The target is a fungal protein from the sordariomyceta, annotated as an antibiotic biosynthesis monooxygenase. Its binding site is mostly helical, mixing nonpolar side chains with charged ones, and the binder is a nanobody. Every structure and outcome here is a computed prediction, and none is a laboratory measurement.

Target sequence: MASTTTTTTTTKSGEPERALPNFYQMPGSATVFLEEAKVDVHAITIINTFVLKSSNEAELFLENWQRDSDFMRKQYGMLSTQLHRALGEASNMFVNVTQWESTKAFREAFHNPEFQMHLKNFPAGTHVYPVLLKKIAMPNACTA

Starting nanobody: EVQLVESGGGLVQAGGSLRLSCVASGITSNLNRAAWYRQPPGNERDWVATIWDGFTDYADSVKGRFTVSRDNAKNTLYLQMNSLEPEDTATYYCWDTLENIWGQGTLVTVSS

Structure prediction before any mutation:
Amino acid sequence: MASTTTTTTTTKSGEPERALPNFYQMPGSATVFLEEAKVDVHAITIINTFVLKSSNEAELFLENWQRDSDFMRKQYGMLSTQLHRALGEASNMFVNVTQWESTKAFREAFHNPEFQMHLKNFPAGTHVYPVLLKKIAMPNACTA
Amino acid sequence: EVQLVESGGGLVQAGGSLRLSCVASGITSNLNRAAWYRQPPGNERDWVATIWDGFTDYADSVKGRFTVSRDNAKNTLYLQMNSLEPEDTATYYCWDTLENIWGQGTLVTVSS
Repeated sequence: MASTTTTTTTTKSGEPERALPNFYQMPGSATVFLEEAKVDVHAITIINTFVLKSSNEAELFLENWQRDSDFMRKQYGMLSTQLHRALGEASNMFVNVTQWESTKAFREAFHNPEFQMHLKNFPAGTHVYPVLLKKIAMPNACTA
Repeated sequence: EVQLVESGGGLVQAGGSLRLSCVASGITSNLNRAAWYRQPPGNERDWVATIWDGFTDYADSVKGRFTVSRDNAKNTLYLQMNSLEPEDTATYYCWDTLENIWGQGTLVTVSS
């Protein structure tokens, strides 16, 4: 059961506290997302569900997400990104849906030192649940 | 007060081996989420190898030649580098993701 705190954490200077997000394995996935990225798979979808400590961190999260997105959109194999916010007043959950040419392209972008150095810029207390997916074609329902 | 100190760099001939060490000191660093990067002369830092909660991974250019490992008792991250090539010449940096800090670097020079 998740507990949400309404208090934004700040440093002594009054700036919002930033930190590395807590990465969690999505229930139902077989391995952590970095292990999945080692397998060479093409045309993948990556979904990141972000749960903030509270809705008060949303502006800081969005500023950081914009910076990260500006970097990622320039990387080889990044095809598209769409950020969503969960419905409901003052929601503290965001979902990013990205399309990548391959797991290899994602892995190289993720480990780029420029991206790695900015991981600490999320609002403190951010949880992220990454999952790597491939499309499944179902007759008369959806295509891959 | 968290510090990372790399050591083990030096001059080695192509085909040789070196073992780099990164010792963490300070309040809570245990190098569970840590990595090696390298900066060739005149270039940007490139990813080499990562440890992430027991998972390991490597850049394609070093896969099969380099091995990252950790000794928890010594709070030390290692990079075993085998079959060294001149292209491996660089300053090697230890990175601790949880503490968001770099070490000072250790220079590796591989002569042909």

Residues are numbered sequentially along each chain, without an antibody numbering scheme. At the start, the binder's CDR2 lies against target F23, L34, E35, K38 and R107, its framework meets K104, R107, H111 and P113, and its CDR3 reaches L20, Q116, M117 and K120. Each trial mutates the running best, initially this starting design.

Q: In CDR2, binder F55 packs against target L34, E35 and K38. Is F to T at position 55 predicted to make a better binder?

A: No, a worse one, with no reliable pose. Threonine is small and partly polar, so it probably covers L34 and the neighboring side-chain carbons poorly.

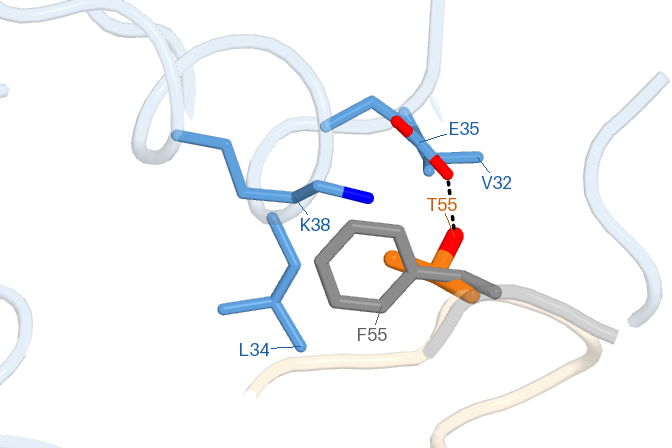
F to T at position 55 beside target L34, E35 and K38, with the old side chain gray, the new one orange and target residues blue. In every panel, a dashed line is a polar contact in that particular model; only those that persist from model to model count as bonds in the text.

Q: In CDR3, binder N100 rests against target K120. With N to F at position 100, is the variant expected to outperform the running best?

A: Yes, it is predicted to outperform, and becomes the running best. F100 keeps K120 and adds target L20 and L119, suggesting that the ring finds nonpolar surface that asparagine left unused.

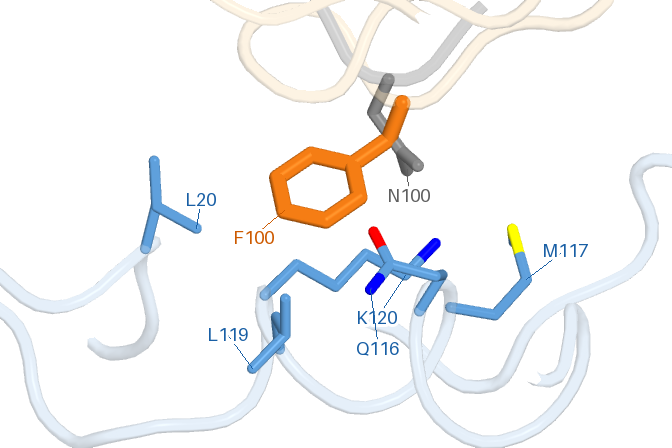
N to F at position 100, with target L20, L119 and K120.

Q: Binder F55 still lies on target L34, E35 and K38. If the running best acquires F to D at position 55, which way would predicted binding move?

A: Sharply downward. The nanobody adopts a different pose, in which D55 makes no consistent target contact. A carboxylate is probably unwelcome beside nonpolar L34 and acidic E35.

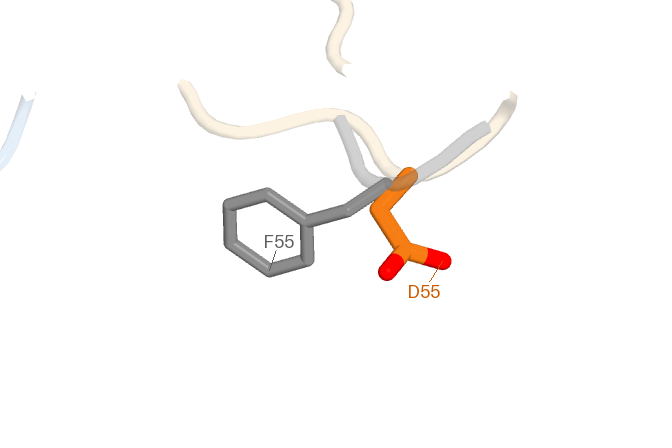
F to D at position 55, with the old binder laid onto the new pose and no target residue close enough to draw.

Q: What is the expected affinity change for F to G at position 55, which removes the side chain touching target L34, E35 and K38?

A: A large predicted decrease, with no dependable pose. Glycine offers nothing to cover this patch and may also loosen CDR2.

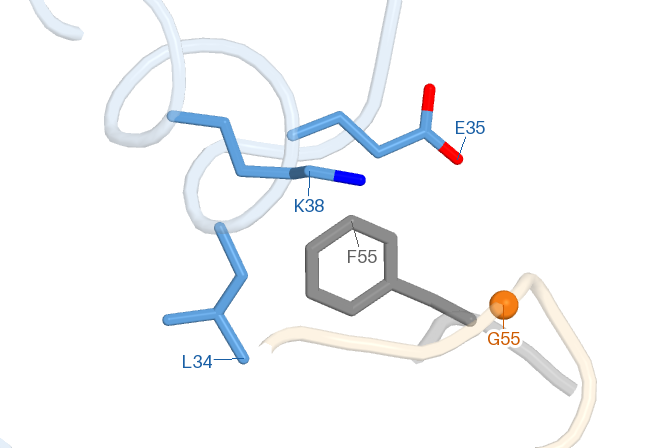
F to G at position 55, laid onto the earlier design's pose near target L34, E35 and K38.

Q: In CDR2, binder T56 hydrogen-bonds through the backbone with target K38, while D57 packs on K38 and forms a salt bridge with R107. In CDR3, T97 grazes target L20 and Q116, and F100 contacts L20, L119 and K120. After T to I at position 56, D to Y at position 57, T to F at position 97 and F to N at position 100, how well is the binder predicted to bind?

A: Far less well, and its placement is uncertain. Losing the salt bridge and undoing the earlier gain at position 100 could both matter, but this trial cannot separate the mutations.

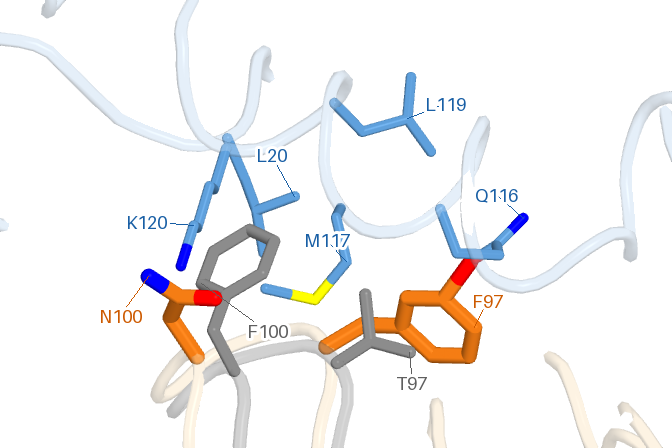
F to N at position 100 and T to F at position 97, with target L20, Q116, L119 and K120.

Q: Binder W52, in CDR2, packs against target F23, L34 and F110. Does W to V at position 52 give tighter predicted binding than the running best?

A: No; modelled binding is much weaker, and no convincing pose emerges. Valine is nonpolar too, but probably too small to span this hydrophobic cluster.

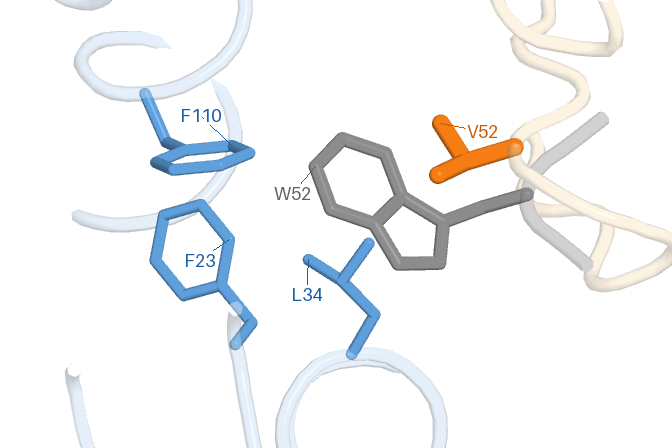
W to V at position 52, with target F23, L34 and F110.

Q: Binder R33, in CDR1, brushes target L20 and F23. F55 covers target L34, E35 and K38, L98 in CDR3 rests on L20, and F100 meets L20, L119 and K120. Are R to P at position 33, F to I at position 55, L to D at position 98 and F to L at position 100 together predicted to make a better binder?

A: No, it is about the same, so the running best stays. P33 packs on target L20, I55 on L34 and E35, and L100 on M117 and K120, while D98 makes a backbone hydrogen bond with K120. Binder T50 gains a hydrogen bond to target H111 and W52 reaches L119, but W95 loses Q116. Gains and losses may cancel.

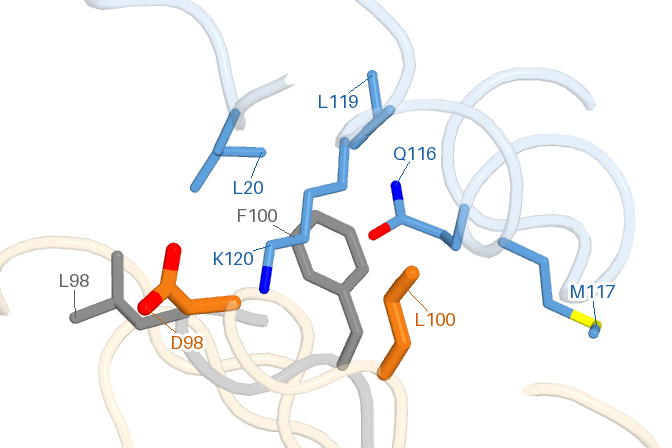
F to L at position 100 and L to D at position 98, with target L20, M117 and K120.

Q: Binder T97 only skims target L20 and Q116. With T to V at position 97, is the variant expected to outperform the running best?

A: No, they are predicted to perform alike, and threonine stays. V97 skims the same residues, although binder F100 loses target L119 and framework W102 loses P113. The threonine hydroxyl seems to contribute little in this design.

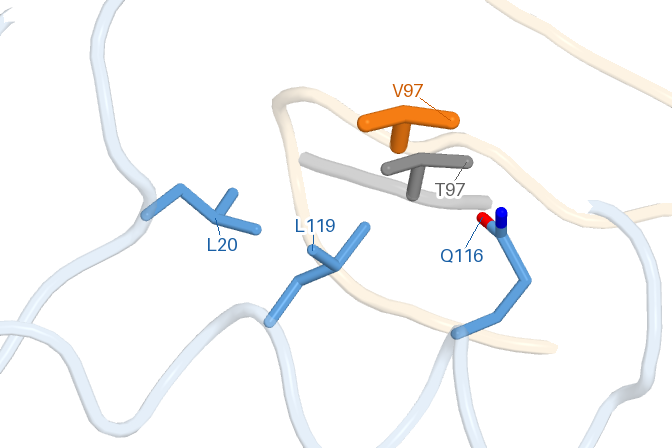
T to V at position 97, with target L20, Q116 and L119.

Q: Binder W52 spans target F23, L34 and F110. If the running best acquires W to I at position 52, which way would predicted binding move?

A: Downward. I52 keeps only a faint contact with target L34. Like valine, it appears to lack the reach and broad face of tryptophan.

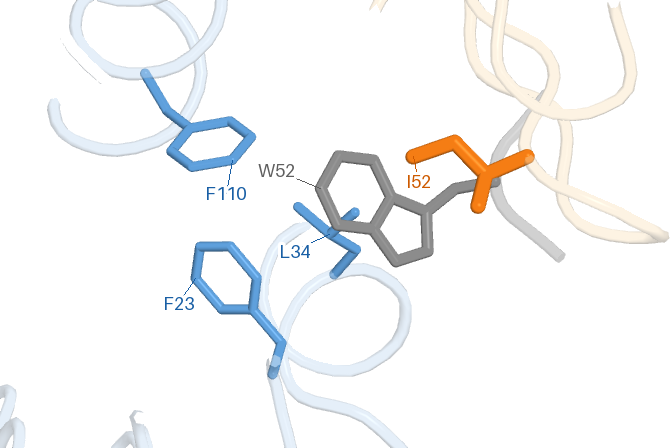
W to I at position 52, with target F23, L34 and F110.

Q: Binder W52 and F55 share target L34 and its surroundings, T56 has its backbone bond with K38, and T97 lightly meets L20 and Q116. What is the expected affinity change for W to I at position 52, F to L at position 55, T to W at position 56 and T to I at position 97?

A: A large predicted decrease, without a trustworthy pose. Isoleucine at position 52 is unfavorable alone and probably contributes, but the others' shares are unknown.

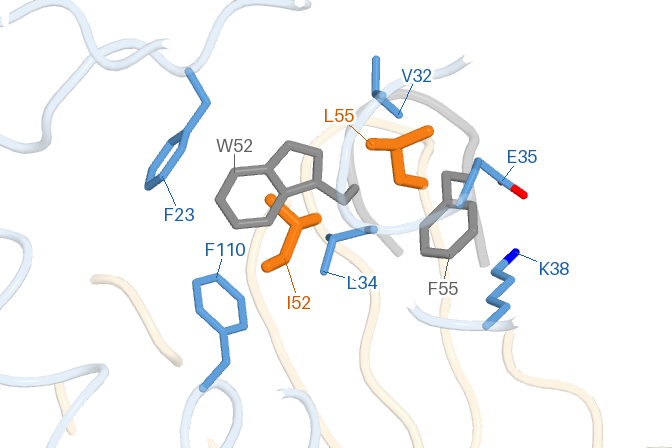
W to I at position 52 and F to L at position 55, with target F23, L34, E35, K38 and F110.

Q: Binder D57 lies against target K38 and pairs with R107. After D to N at position 57, how well is the binder predicted to bind?

A: Much less well, with no settled pose. Asparagine keeps the shape but drops the charge, so it probably loses the attraction to these basic residues and supplies nothing in return.

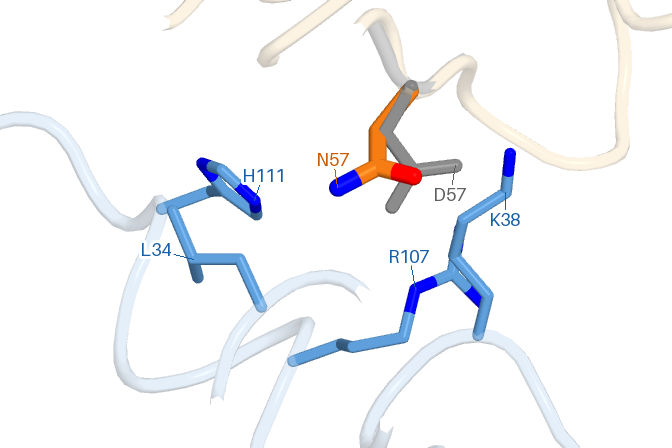
D to N at position 57, laid onto the earlier design's pose near target K38 and R107.

Q: Binder T97 sits at the fringe of target L20 and Q116. Does T to P at position 97 give tighter predicted binding than the running best?

A: No, modelled binding is essentially unchanged, and the mutation is not kept. P97 touches the same residues lightly, and binder W95 gains a hydrogen bond to target Q116. The position seems tolerant of compact side chains.

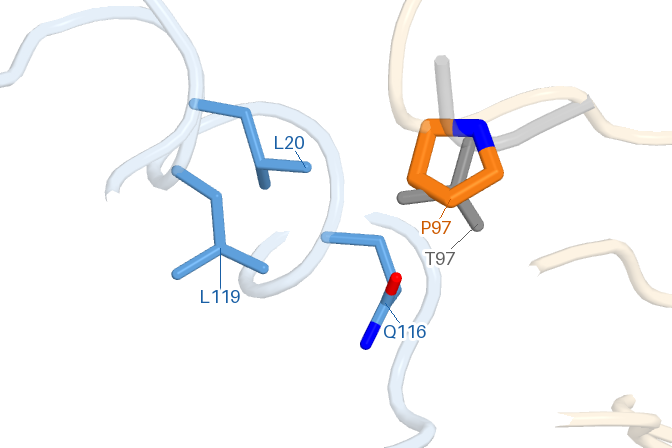
T to P at position 97, with target L20, Q116 and L119.

Q: Binder F100 packs against target L20, L119 and K120. Is F to G at position 100 predicted to make a better binder?

A: Yes, and this becomes the running best. G100 makes a backbone hydrogen bond with target K120. Elsewhere, binder R33 bonds to the backbone of target F23, W47 packs on target R107, and W52 reaches target F33. Phenylalanine may have improved on asparagine through packing, whereas flexible glycine may let the whole binder settle more favorably.

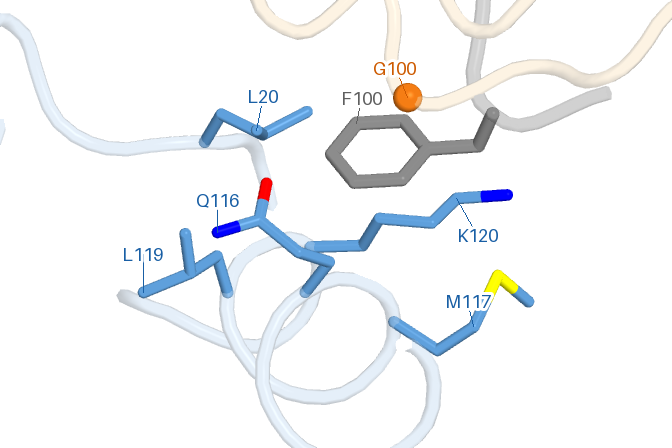
F to G at position 100, with target L20, L119 and K120.

Q: In this new running best, binder F55 still covers target L34, E35 and K38. With F to L at position 55, is the variant expected to outperform it?

A: No, they are predicted to perform alike, and phenylalanine stays. L55 packs on target V32 and E35. Binder D57 gains packing on target R107 and L98 on L20, while the new contacts of R33 and W52 disappear. A sizable aliphatic side chain apparently serves as well as the ring.

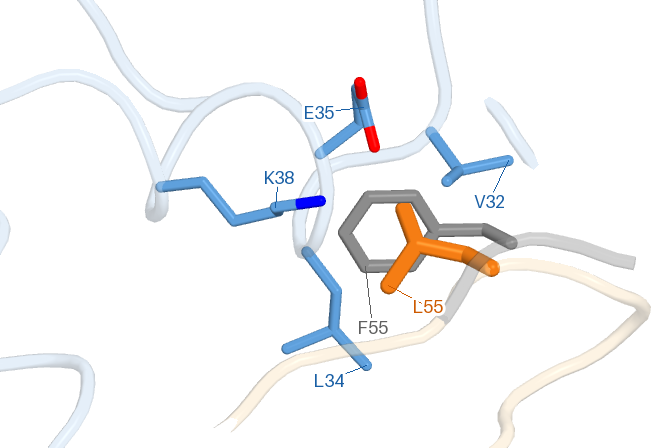
F to L at position 55, with target V32, L34, E35 and K38.

Q: Binder D57 contacts target K38 and forms the salt bridge with R107. If the running best acquires D to F at position 57, which way would predicted binding move?

A: Probably nowhere, so aspartate stays. F57 packs on target L34, E35 and K38, while binder F55 gives up L34 and K38, and W47 loses R107. New packing may offset the lost salt bridge in a way asparagine could not, though that earlier trial used a different running best.

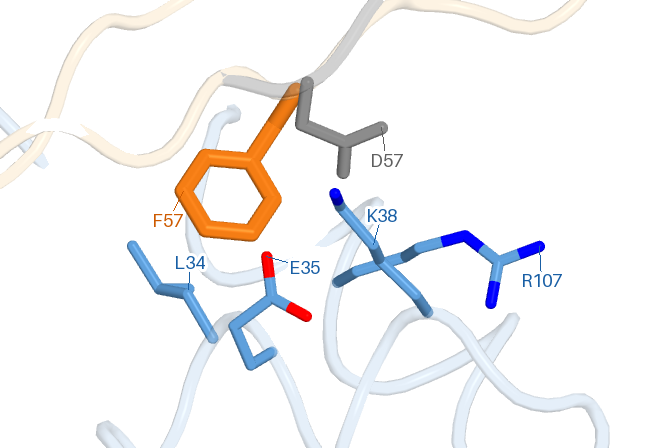
D to F at position 57, with target L34, E35, K38 and R107.

Q: What is the expected affinity change for F to H at position 55, replacing the binder ring that lies on target L34, E35 and K38?

A: None to speak of in the prediction, and the running best stands. The pose shifts, with H55 packing on target V32 and E35 and hydrogen-bonding to E35. Some polarity seems acceptable when the side chain still offers a packing surface.

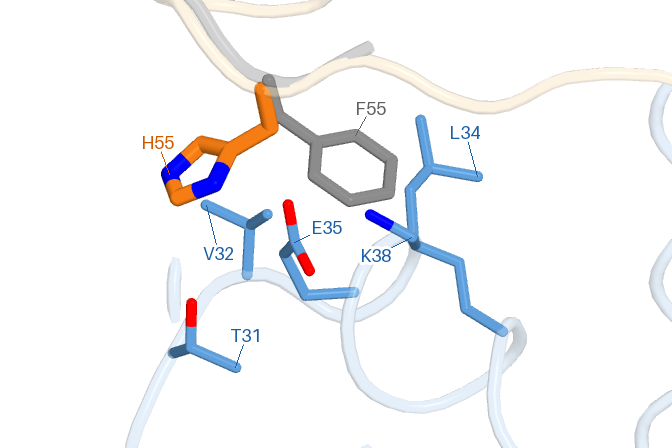
F to H at position 55, with target V32, L34, E35 and K38.

Q: Binder R33 bonds to the backbone of target F23, T50 in CDR2 packs on H111, F55 covers L34, E35 and K38, and L98 grazes L20. After R to H at position 33, T to S at position 50, F to V at position 55 and L to D at position 98, how well is the binder predicted to bind?

A: Better than before, and all these mutations are kept. H33 packs on target L20 and V55 on L34 and E35, while S50 just brushes H111 and D98 brushes L20 and K120. Binder W52 gains target L119, and T97 now packs on L20 and hydrogen-bonds to Q116. The W47 contact with target R107, the W52 contact with target F33 and the G100 bond to K120 are lost. A closer fit around target L20 and L119 may explain the gain, but no single mutation can be credited.

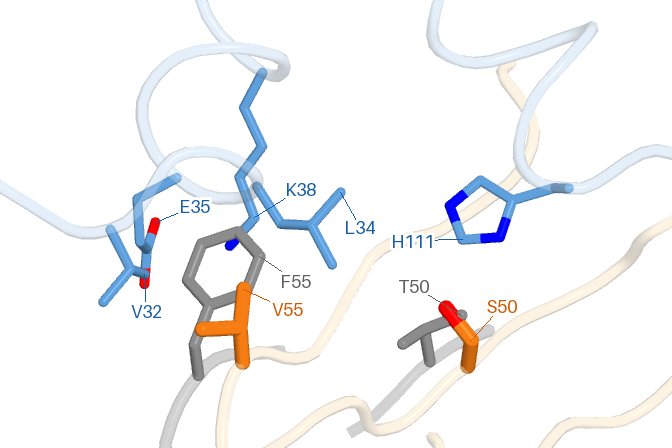
F to V at position 55 and T to S at position 50, with target L34, E35 and H111.

This last variant is the best overall, with a confidently modelled interface and far better predicted binding than the start. It carries H33, S50, V55, D98 and G100.

Final nanobody: EVQLVESGGGLVQAGGSLRLSCVASGITSNLNHAAWYRQPPGNERDWVASIWDGVTDYADSVKGRFTVSRDNAKNTLYLQMNSLEPEDTATYYCWDTDEGIWGQGTLVTVSS

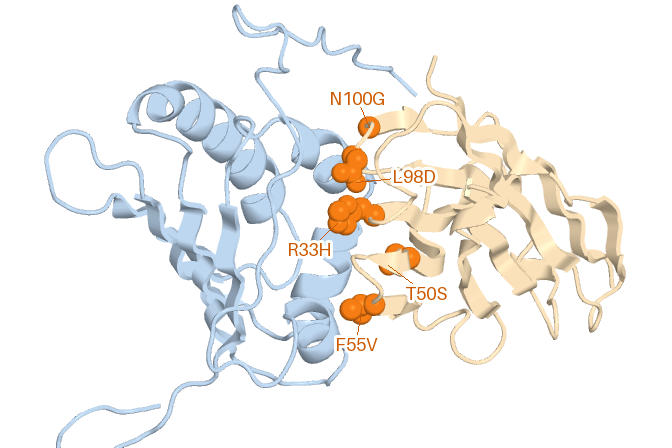
The final complex, with the target pale blue, the binder pale orange and side chains that differ from the start as orange spheres.

Against this target, the predictions favor tryptophan at binder position 52, spanning target F23, L34, F110 and L119. Position 55 wants a side chain that packs near target L34 and E35: phenylalanine, leucine or histidine, or valine alongside the other final mutations. Position 57 suits aspartate paired with target R107, although phenylalanine can substitute, apparently through packing. Position 97 accepts compact residues, and position 100 does best with glycine.

The final model also rests on contacts never tested by mutation: binder Y37 and W47 at target H111, Y58 at R107, D60 paired with K104, W95 on Q116 and M117, and W102 on P113 and M117. The predictions argue against valine or isoleucine at position 52, against threonine, aspartate or glycine at position 55, and against removing the charge at position 57 without supplying another contact.